Fitting a nanobody to a bacterial Smr/MutS family protein

A single histidine stands on a loop at this site, among acidic side chains and patches of hydrophobic surface. It belongs to our target, a bacterial Smr/MutS family protein, or possibly one domain of it. Every structure and binding outcome here is computed, with nothing measured in a lab.

The target sequence: MITEPIAADDDALPDDALPLATELDLHHFLPRECADVVAEYVRAAQEAGMSVVRIIHGKGTGALRRTVHAVLERHPAVRAYRLADDRSGWGATLVELLPA

The starting nanobody: QVQLVESGGGLVQAGGSLRLSCAASGRIFSSTIIGWFRQAPGKEREFVAAILWSRGITYYADSVKGRFTISRDNAKNTVYLQMNSLKPEDTAVYYCAAFAIGINPDDVGDLAYWGQGTQVTVSS

Predicted structure:
């Protein structure tokens, strides 16, 4: 009989999880990479059990907003999305997620 | 849990180059960002550069764009920071950190796993 080493269980955090924010700010990323960043974030948020997240894309010309909405429209984790209607509203999109 | 060990710091003349390494061990999720931060004496820790593990997407603080390049080697679970055209104001302790996508790098704090840091000193 081979006994596997006993790993120490030394924290109370969820297994393997880093804390995930409920909000993604895209201002650090190049515009051409934002579609991939949004897709990865939404998948991670769904896996973390989140129901709603916020994506901050800014107001600008609307190009980044349109990129974000195109990703959300086809993303399997997304139930619905809409422009936020609070202080950052027109510069952010609220995203409702399906359960994982 | 991820553990991070920085190396490659040292003394270099202004205009010179230096390459930092951040060796990651433990489980790294696809949504993990590995980033570099720095703290000069008497200043707050500031974001330098980061890479999204799953896609290799990189992003940089404005102060280092065009001079610094972050990259990764999947086979070695290592992230590199190539620092070119170094200036005395780049002098700092450089930290590697792992945090989830979506965390604002300007306010990471306790939301990351941190390495112990490596000193970079740029002489004029």
């Amino acid at each position: 009989m081979i006994t596997e080493p006993i790993a120490a269980d030394d924290d109370a955090l969820p297994d393997d999880a880093l804390p995930l924010a409920t909000e993604l700010d895209l201002h650090h990323f190049l515009p051409r990479e934002c579609a991939d960043v949004v897709a990865e974030y939404v998948r991670a948020a769904q896996e973390a059990g989140m129901s709603v997240v916020r994506i901050i894309h800014g107001k600008g010309t609307g190009a980044l907003r349109r990129t974000v909405h195109a990703v959300l429209e086809r993303h399997p984790a997304v139930r619905a999305y809409r422009l936020a209607d609070d202080r950052s509203g027109w510069g952010a999109t609220l995203v409702e997620l399906l359960p994982a | 849990q991820v553990q991070l060990v920085e190396s490659g710091g040292g003394l270099v003349q202004a205009g010179g180059s230096l390459r930092l390494s951040c060796a990651a061990s433990g489980r790294i999720f696809s949504s993990t960002i590995i980033g570099w931060f720095r703290q000069a004496p008497g200043k707050e820790r500031e974001f330098v550069a980061a890479i999204l593990w799953s896609r290799g997407i990189t992003y940089y603080a404005d102060s280092v764009k065009g001079r610094f390049t972050i990259s990764r080697d999947n086979a070695k679970n290592t992230v590199y920071l190539q620092m070119n055209s170094l200036k005395p104001e780049d002098t700092a302790v450089y930290y590697c950190a792992a945090f989830a996508i979506g965390i604002n790098p300007d306010d990471v704090g306790d939301l990351a796993y941190w390495g112990q840091g490596t000193q970079v000193t740029v002489s004029s």

Residues are numbered sequentially along each chain, not by an antibody scheme. Mutations are always in the nanobody, whose binding loops are CDR1, CDR2 and CDR3. The starting sequence is the first running best.

In CDR3, I103 rests against the target's A21. After the I103P mutation, does predicted binding go down? Yes, sharply, and the model finds no reliable placement for the nanobody. Proline restricts the backbone, which may not suit the loop in this particular sequence.

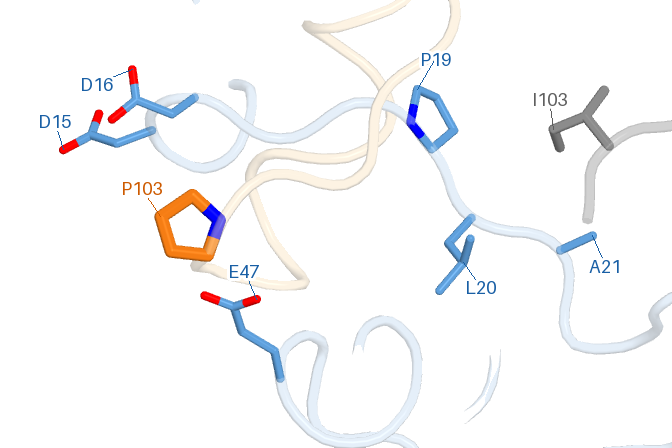
I103P laid onto the earlier pose, with the old side chain gray, the new one orange and target residues, including P19, L20 and A21, blue. Throughout, dashed lines are the polar contacts of just the one model drawn; the text counts only contacts that most of the models share.

Suppose F29S, R55G, A100G and V108P together make a better binder. The nanobody's F29 touches target D16, R55 forms a salt bridge with target D36, A100 meets target L20, and V108 has no steady partner. Agree or disagree? Disagree: predicted binding is far worse, with no dependable pose. Lost side chains and two flexible glycines could both contribute.

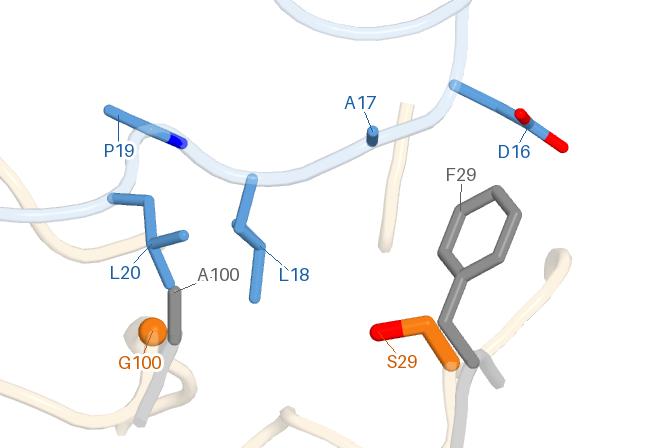
A100G and F29S beside target residues D16 through L20.

Do F29D, S54L, I57F and F99S damage binding? The nanobody's F29 touches target D16, and I57 meets target F29, E33 and V37, while S54 and F99 only graze target E40 and L18, respectively. They don't; predicted binding improves, and this becomes the running best. In CDR2, L54 now lies against target D36 and E40, and F57 against E33, D36 and V37. Covering more of this helix may outweigh putting D29 near the target's like-charged E40 and E47.

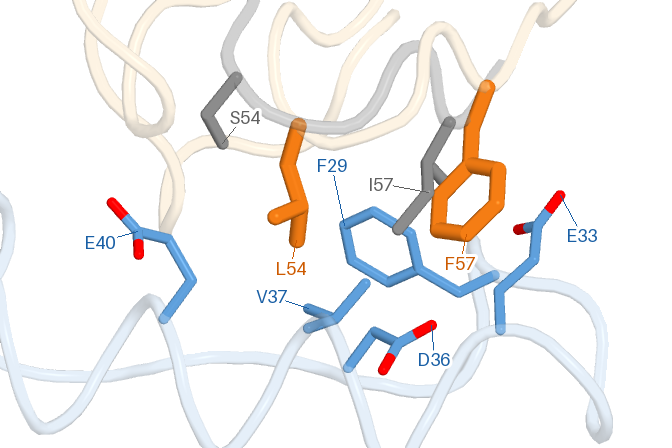
I57F and S54L with target F29, E33, D36, V37 and E40.

After S30L, F57L, S99Y and P105A, does binding fall? S30 hydrogen-bonds to target E40, F57 covers the helix, S99 brushes target L18, and P105 touches target H28. Yes, the prediction falls steeply. L30 touches E40 without the hydrogen bond, L57 reaches only target E33, and A105 lets go of H28. Any of these losses could matter.

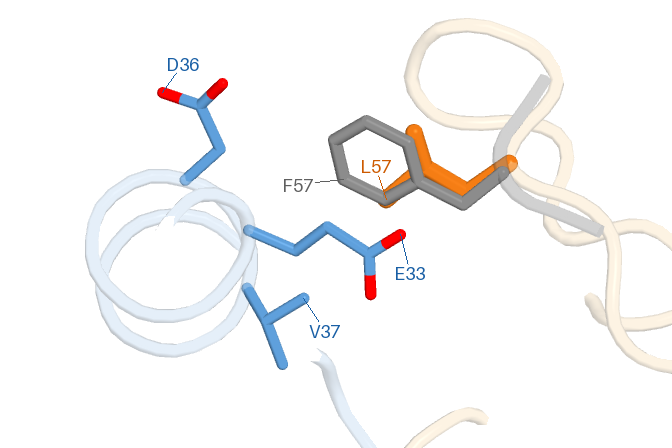
F57L with target E33, D36 and V37.

S99 only skims the target's L18. Would you agree that reverting it with S99F beats the running best? Agreed: it is predicted to bind better, and we keep it. The restored phenylalanine also hardly reaches L18, so contacts don't explain the gain. It may support the shape of CDR3.

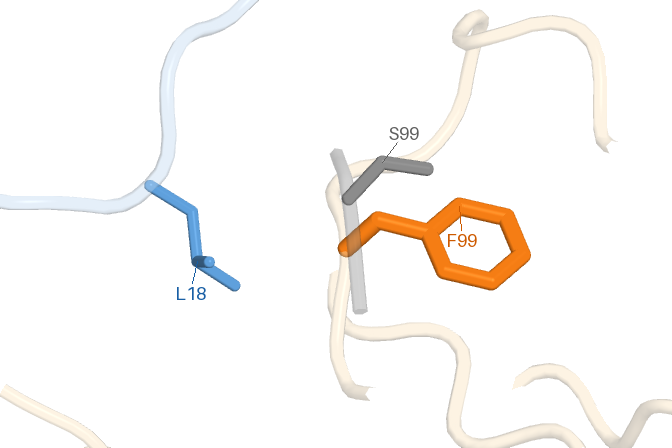
S99F near target L18.

Does combining S31K, A98E, F99H and G102E hurt binding? S31 hydrogen-bonds through its backbone to target E40, A98 and F99 graze target L18, and G102 grazes target E23 and L24. It does; predicted binding suffers badly, and no convincing pose emerges. Adding two glutamates near an acidic surface is one possible cause.

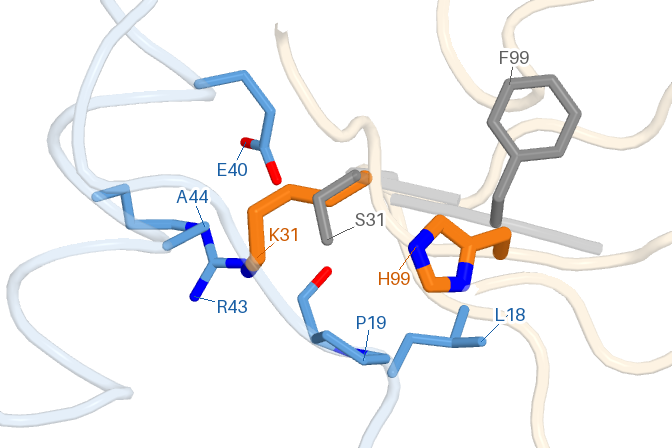
S31K and F99H laid onto the earlier pose, near target L18, P19, E40, R43 and A44.

In CDR3, N104 touches target H28, while Y113 contacts target L18 and hydrogen-bonds to the backbone of D16. After N104S and Y113D, does predicted binding go down? No, it goes up, and both are carried forward. Both positions lose contact, but the nanobody's Q1 gains a backbone hydrogen bond with target D16, R27 reaches target A17, and L52 reaches target F29. The benefit may come from this resettling.

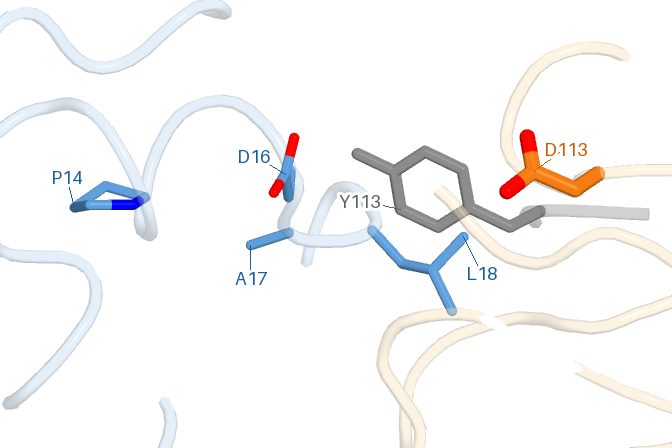
Y113D near target P14, D16, A17 and L18.

F57 now spans the target's F29, E33, D36 and V37. Say F57L alone makes a better binder: agree or disagree? Disagree; modelled binding is far worse. Leucine keeps only E33, and the nanobody's L52 loses target F29. This stretch seems to need the breadth of an aromatic ring.

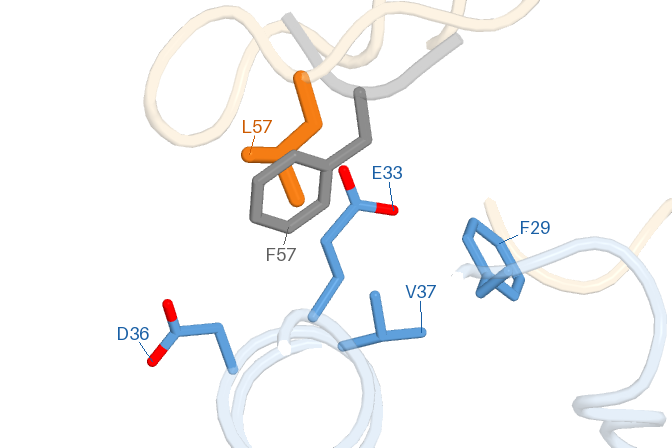
F57L with target F29, E33, D36 and V37.

Is binding damaged by I103F, which enlarges the residue resting on target A21? It is; predicted binding suffers. The ring touches target P19, L20 and A21, so the wider contact doesn't explain the result. Its bulk may strain CDR3.

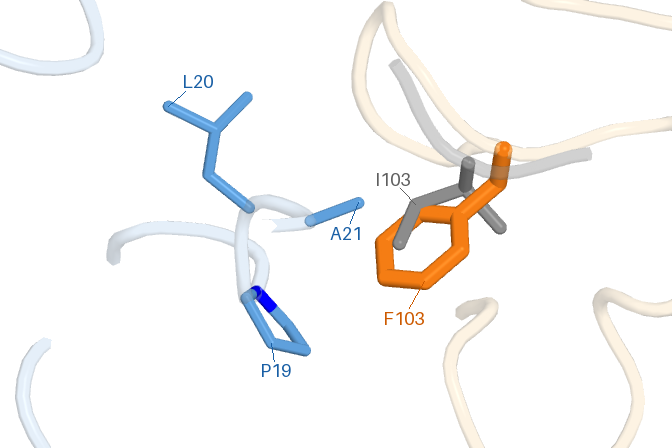
I103F beside target P19, L20 and A21.

L54 lies against target D36 and E40, and L111 in CDR3 against target P19. Does binding drop after L54R and L111M? Yes, the predicted drop is large. R54 forms a salt bridge with E40 and M111 still touches P19, but S31 loses its backbone bond to E40 and L52 loses target F29. The new charge pair apparently cannot repay the disruption.

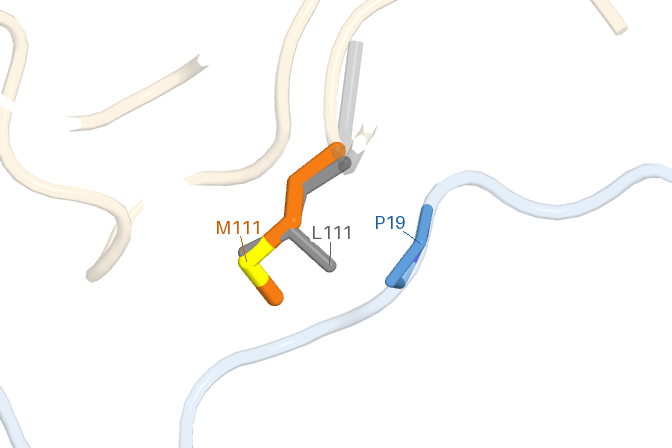
L111M beside target P19.

G102 sits just within reach of target A21, E23, L24 and Y41. Would you agree that G102N improves on the running best? The prediction disagrees: it binds worse. Asparagine hydrogen-bonds to the backbone of A21 and E23, yet S30 loses its bond to target E40 and L52 parts from target F29. A local gain may be disturbing the fit elsewhere.

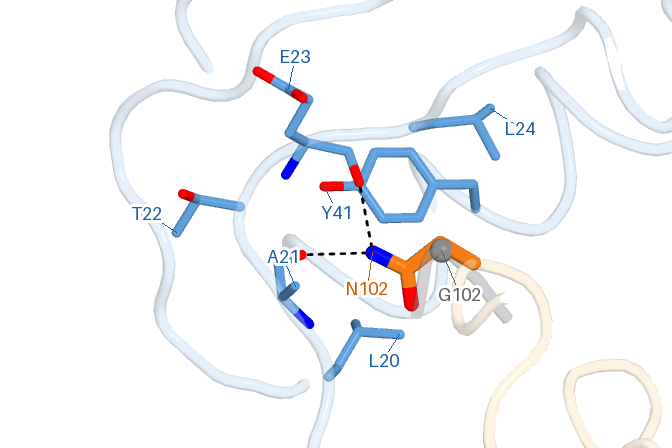
G102N with target L20 through L24 and Y41.

Do S30E, G102D, P105L and L111F harm binding? S30 bonds to target E40, G102 lies near target E23, and P105 and L111 touch target H28 and P19. They do; computed binding suffers greatly. The pose shifts, all three mutated CDR3 positions lose steady contact, and E30 sits close to E40. Repulsion between acids is a plausible contributor.

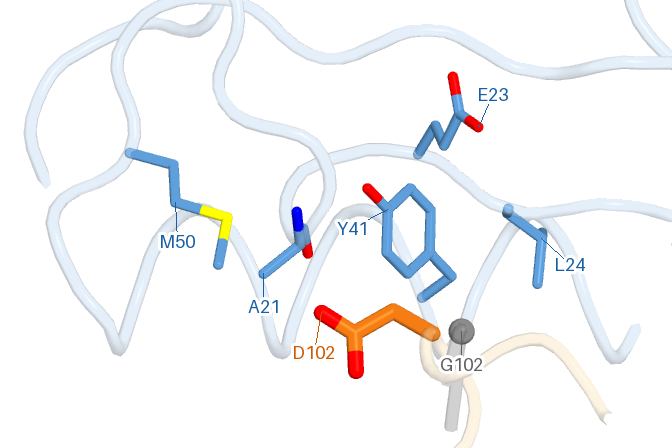
G102D with target A21, E23, L24 and Y41.

After S30H replaces the CDR1 serine that hydrogen-bonds to target E40, does predicted binding go down? No, it stays about level, and the running best is unchanged. Histidine leans against E40, perhaps making up for the lost bond.

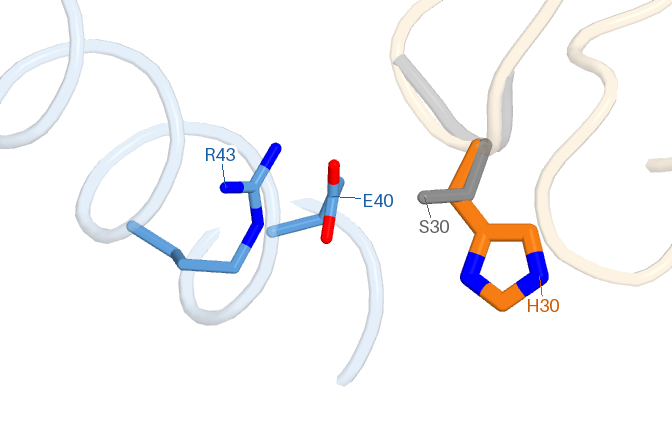
S30H near target E40 and R43.

I103 and L111 touch the target's A21 and P19, respectively. Suppose I103F with L111I makes a better binder: agree or disagree? Disagree; it is predicted to bind far worse. F103 again spreads over target P19 to A21, while I111 loses steady contact. Since I103F alone costs less, isoleucine's branching near the backbone probably fits position 111 poorly.

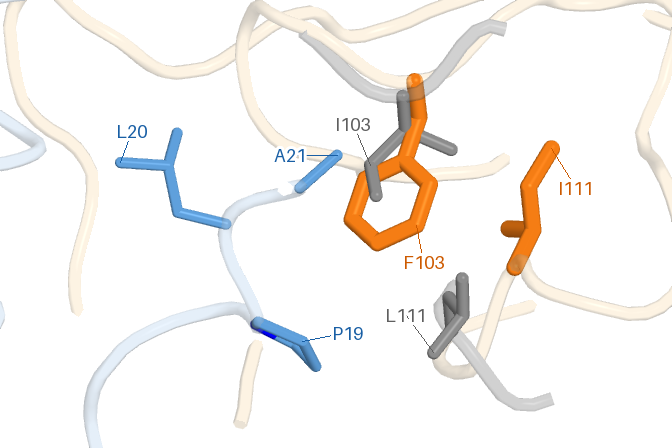
I103F and L111I with target P19, L20 and A21.

In CDR1, I33 has no steady target contact, while I103 in CDR3 still rests on target A21. Do I33T and I103P damage binding? They don't; predicted binding improves, giving a new running best. P103 makes only faint contact, but its neighbors engage the target's strand: G102 forms a backbone-to-backbone hydrogen bond with D25, and S104 settles against it. Proline may now hold the loop in a useful shape. Its reversal of fortune could reflect I33T, the mutations kept earlier, or both.

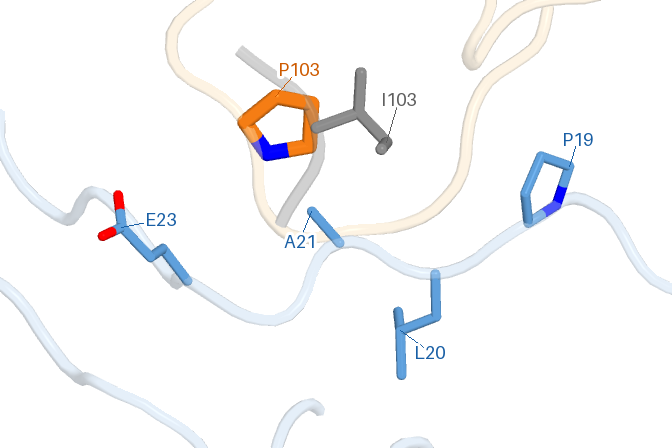
I103P near target P19, L20, A21 and E23.

In CDR3, I101 nestles among target V37, E40 and Y41, and P105 meets target H28. Does binding decline after I101L and P105M? Yes, the prediction declines. Both new side chains also reach target F29, while L52 and F57 lose it and S104 leaves target D25. CDR3 may be crowding out CDR2.

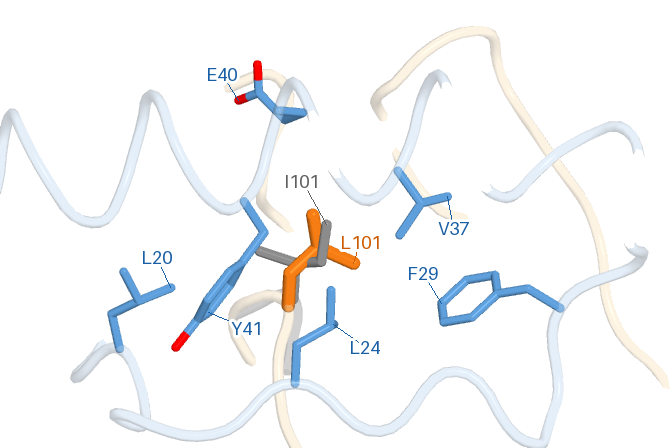
I101L among target L24, F29, V37, E40 and Y41.

S31 bonds to target E40, and I101 touches target V37, E40 and Y41. Would you agree that S31Y with I101V binds better? The prediction says about equal, so neither is kept. Y31 moves to target A44 and V101 touches target F29 and Y41, seemingly an even trade.

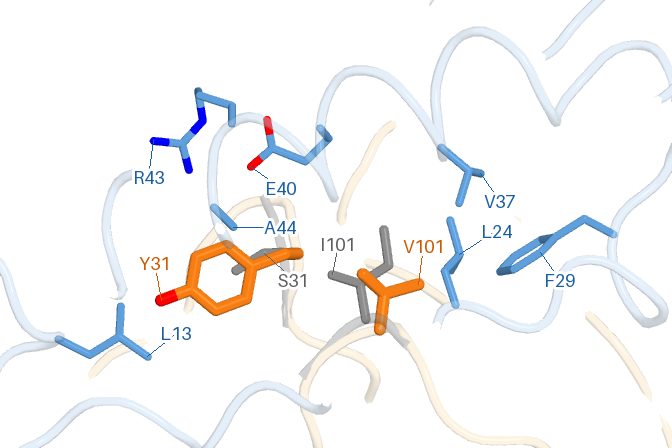
I101V and S31Y with target F29, V37, E40 and A44.

Do S31R and P105R, which replace residues touching target E40 and H28, weaken binding? They do; modelled binding suffers. R105 still meets H28, but R31 loses the backbone bond and only skims target E40, R43 and A44. Positive charge alone does not appear to be enough on this acidic surface.

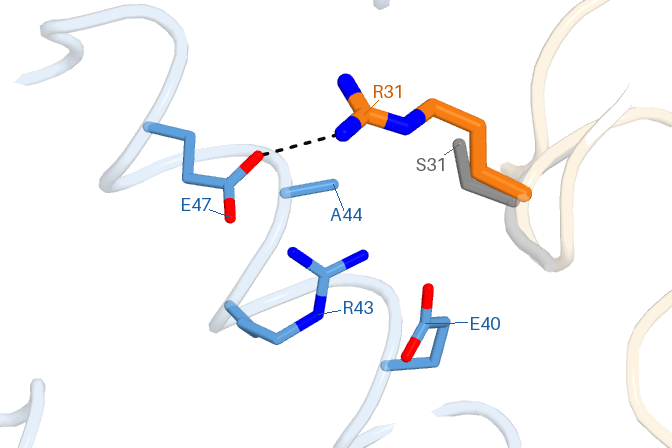
S31R near target E40, R43, A44 and E47.

The best design overall is the one that adds I33T and I103P. It also carries F29D, S54L, I57F, N104S and Y113D, and is predicted to bind far better than the start, with a confidently modelled interface.

Its sequence: QVQLVESGGGLVQAGGSLRLSCAASGRIDSSTTIGWFRQAPGKEREFVAAILWLRGFTYYADSVKGRFTISRDNAKNTVYLQMNSLKPEDTAVYYCAAFAIGPSPDDVGDLADWGQGTQVTVSS

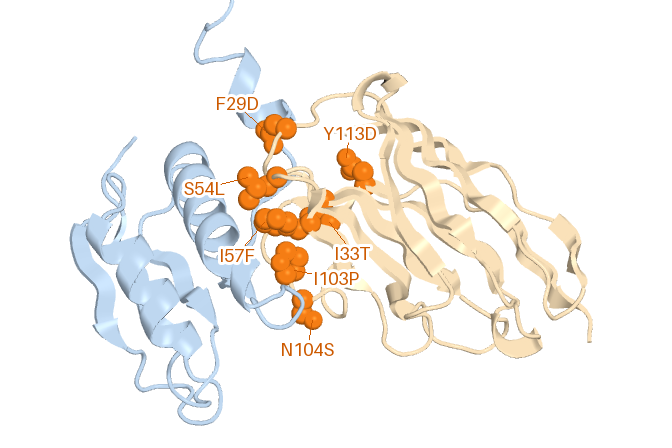
The final complex, with the target pale blue, the nanobody pale orange and side chains that differ from the start as orange spheres.

The predictions favor a binder that covers the target's helix from E33 to Y41 with hydrophobic side chains: an aromatic ring at nanobody position 57, leucine at 54, and isoleucine or perhaps valine at 101. Polar contacts border them, with R55 pairing with target D36, and S30 and the S31 backbone bonding to target E40, although positions 30 and 31 tolerate some change. The nanobody's L52, Y59 and P105 cover the target loop at H28 and F29.

In CDR3, the predictions favor phenylalanine at 99, leucine at 111 against target P19, and glycine at 102 bonding to target D25, with proline at 103 only in a suitable background. They discourage shrinking 57, enlarging 102 or placing a bulky aromatic at 103, and designs that add charge at 30, 31, 54 or 102 all fare worse, though always alongside other mutations. A new contact is worth little here if it displaces the ones already holding the interface together.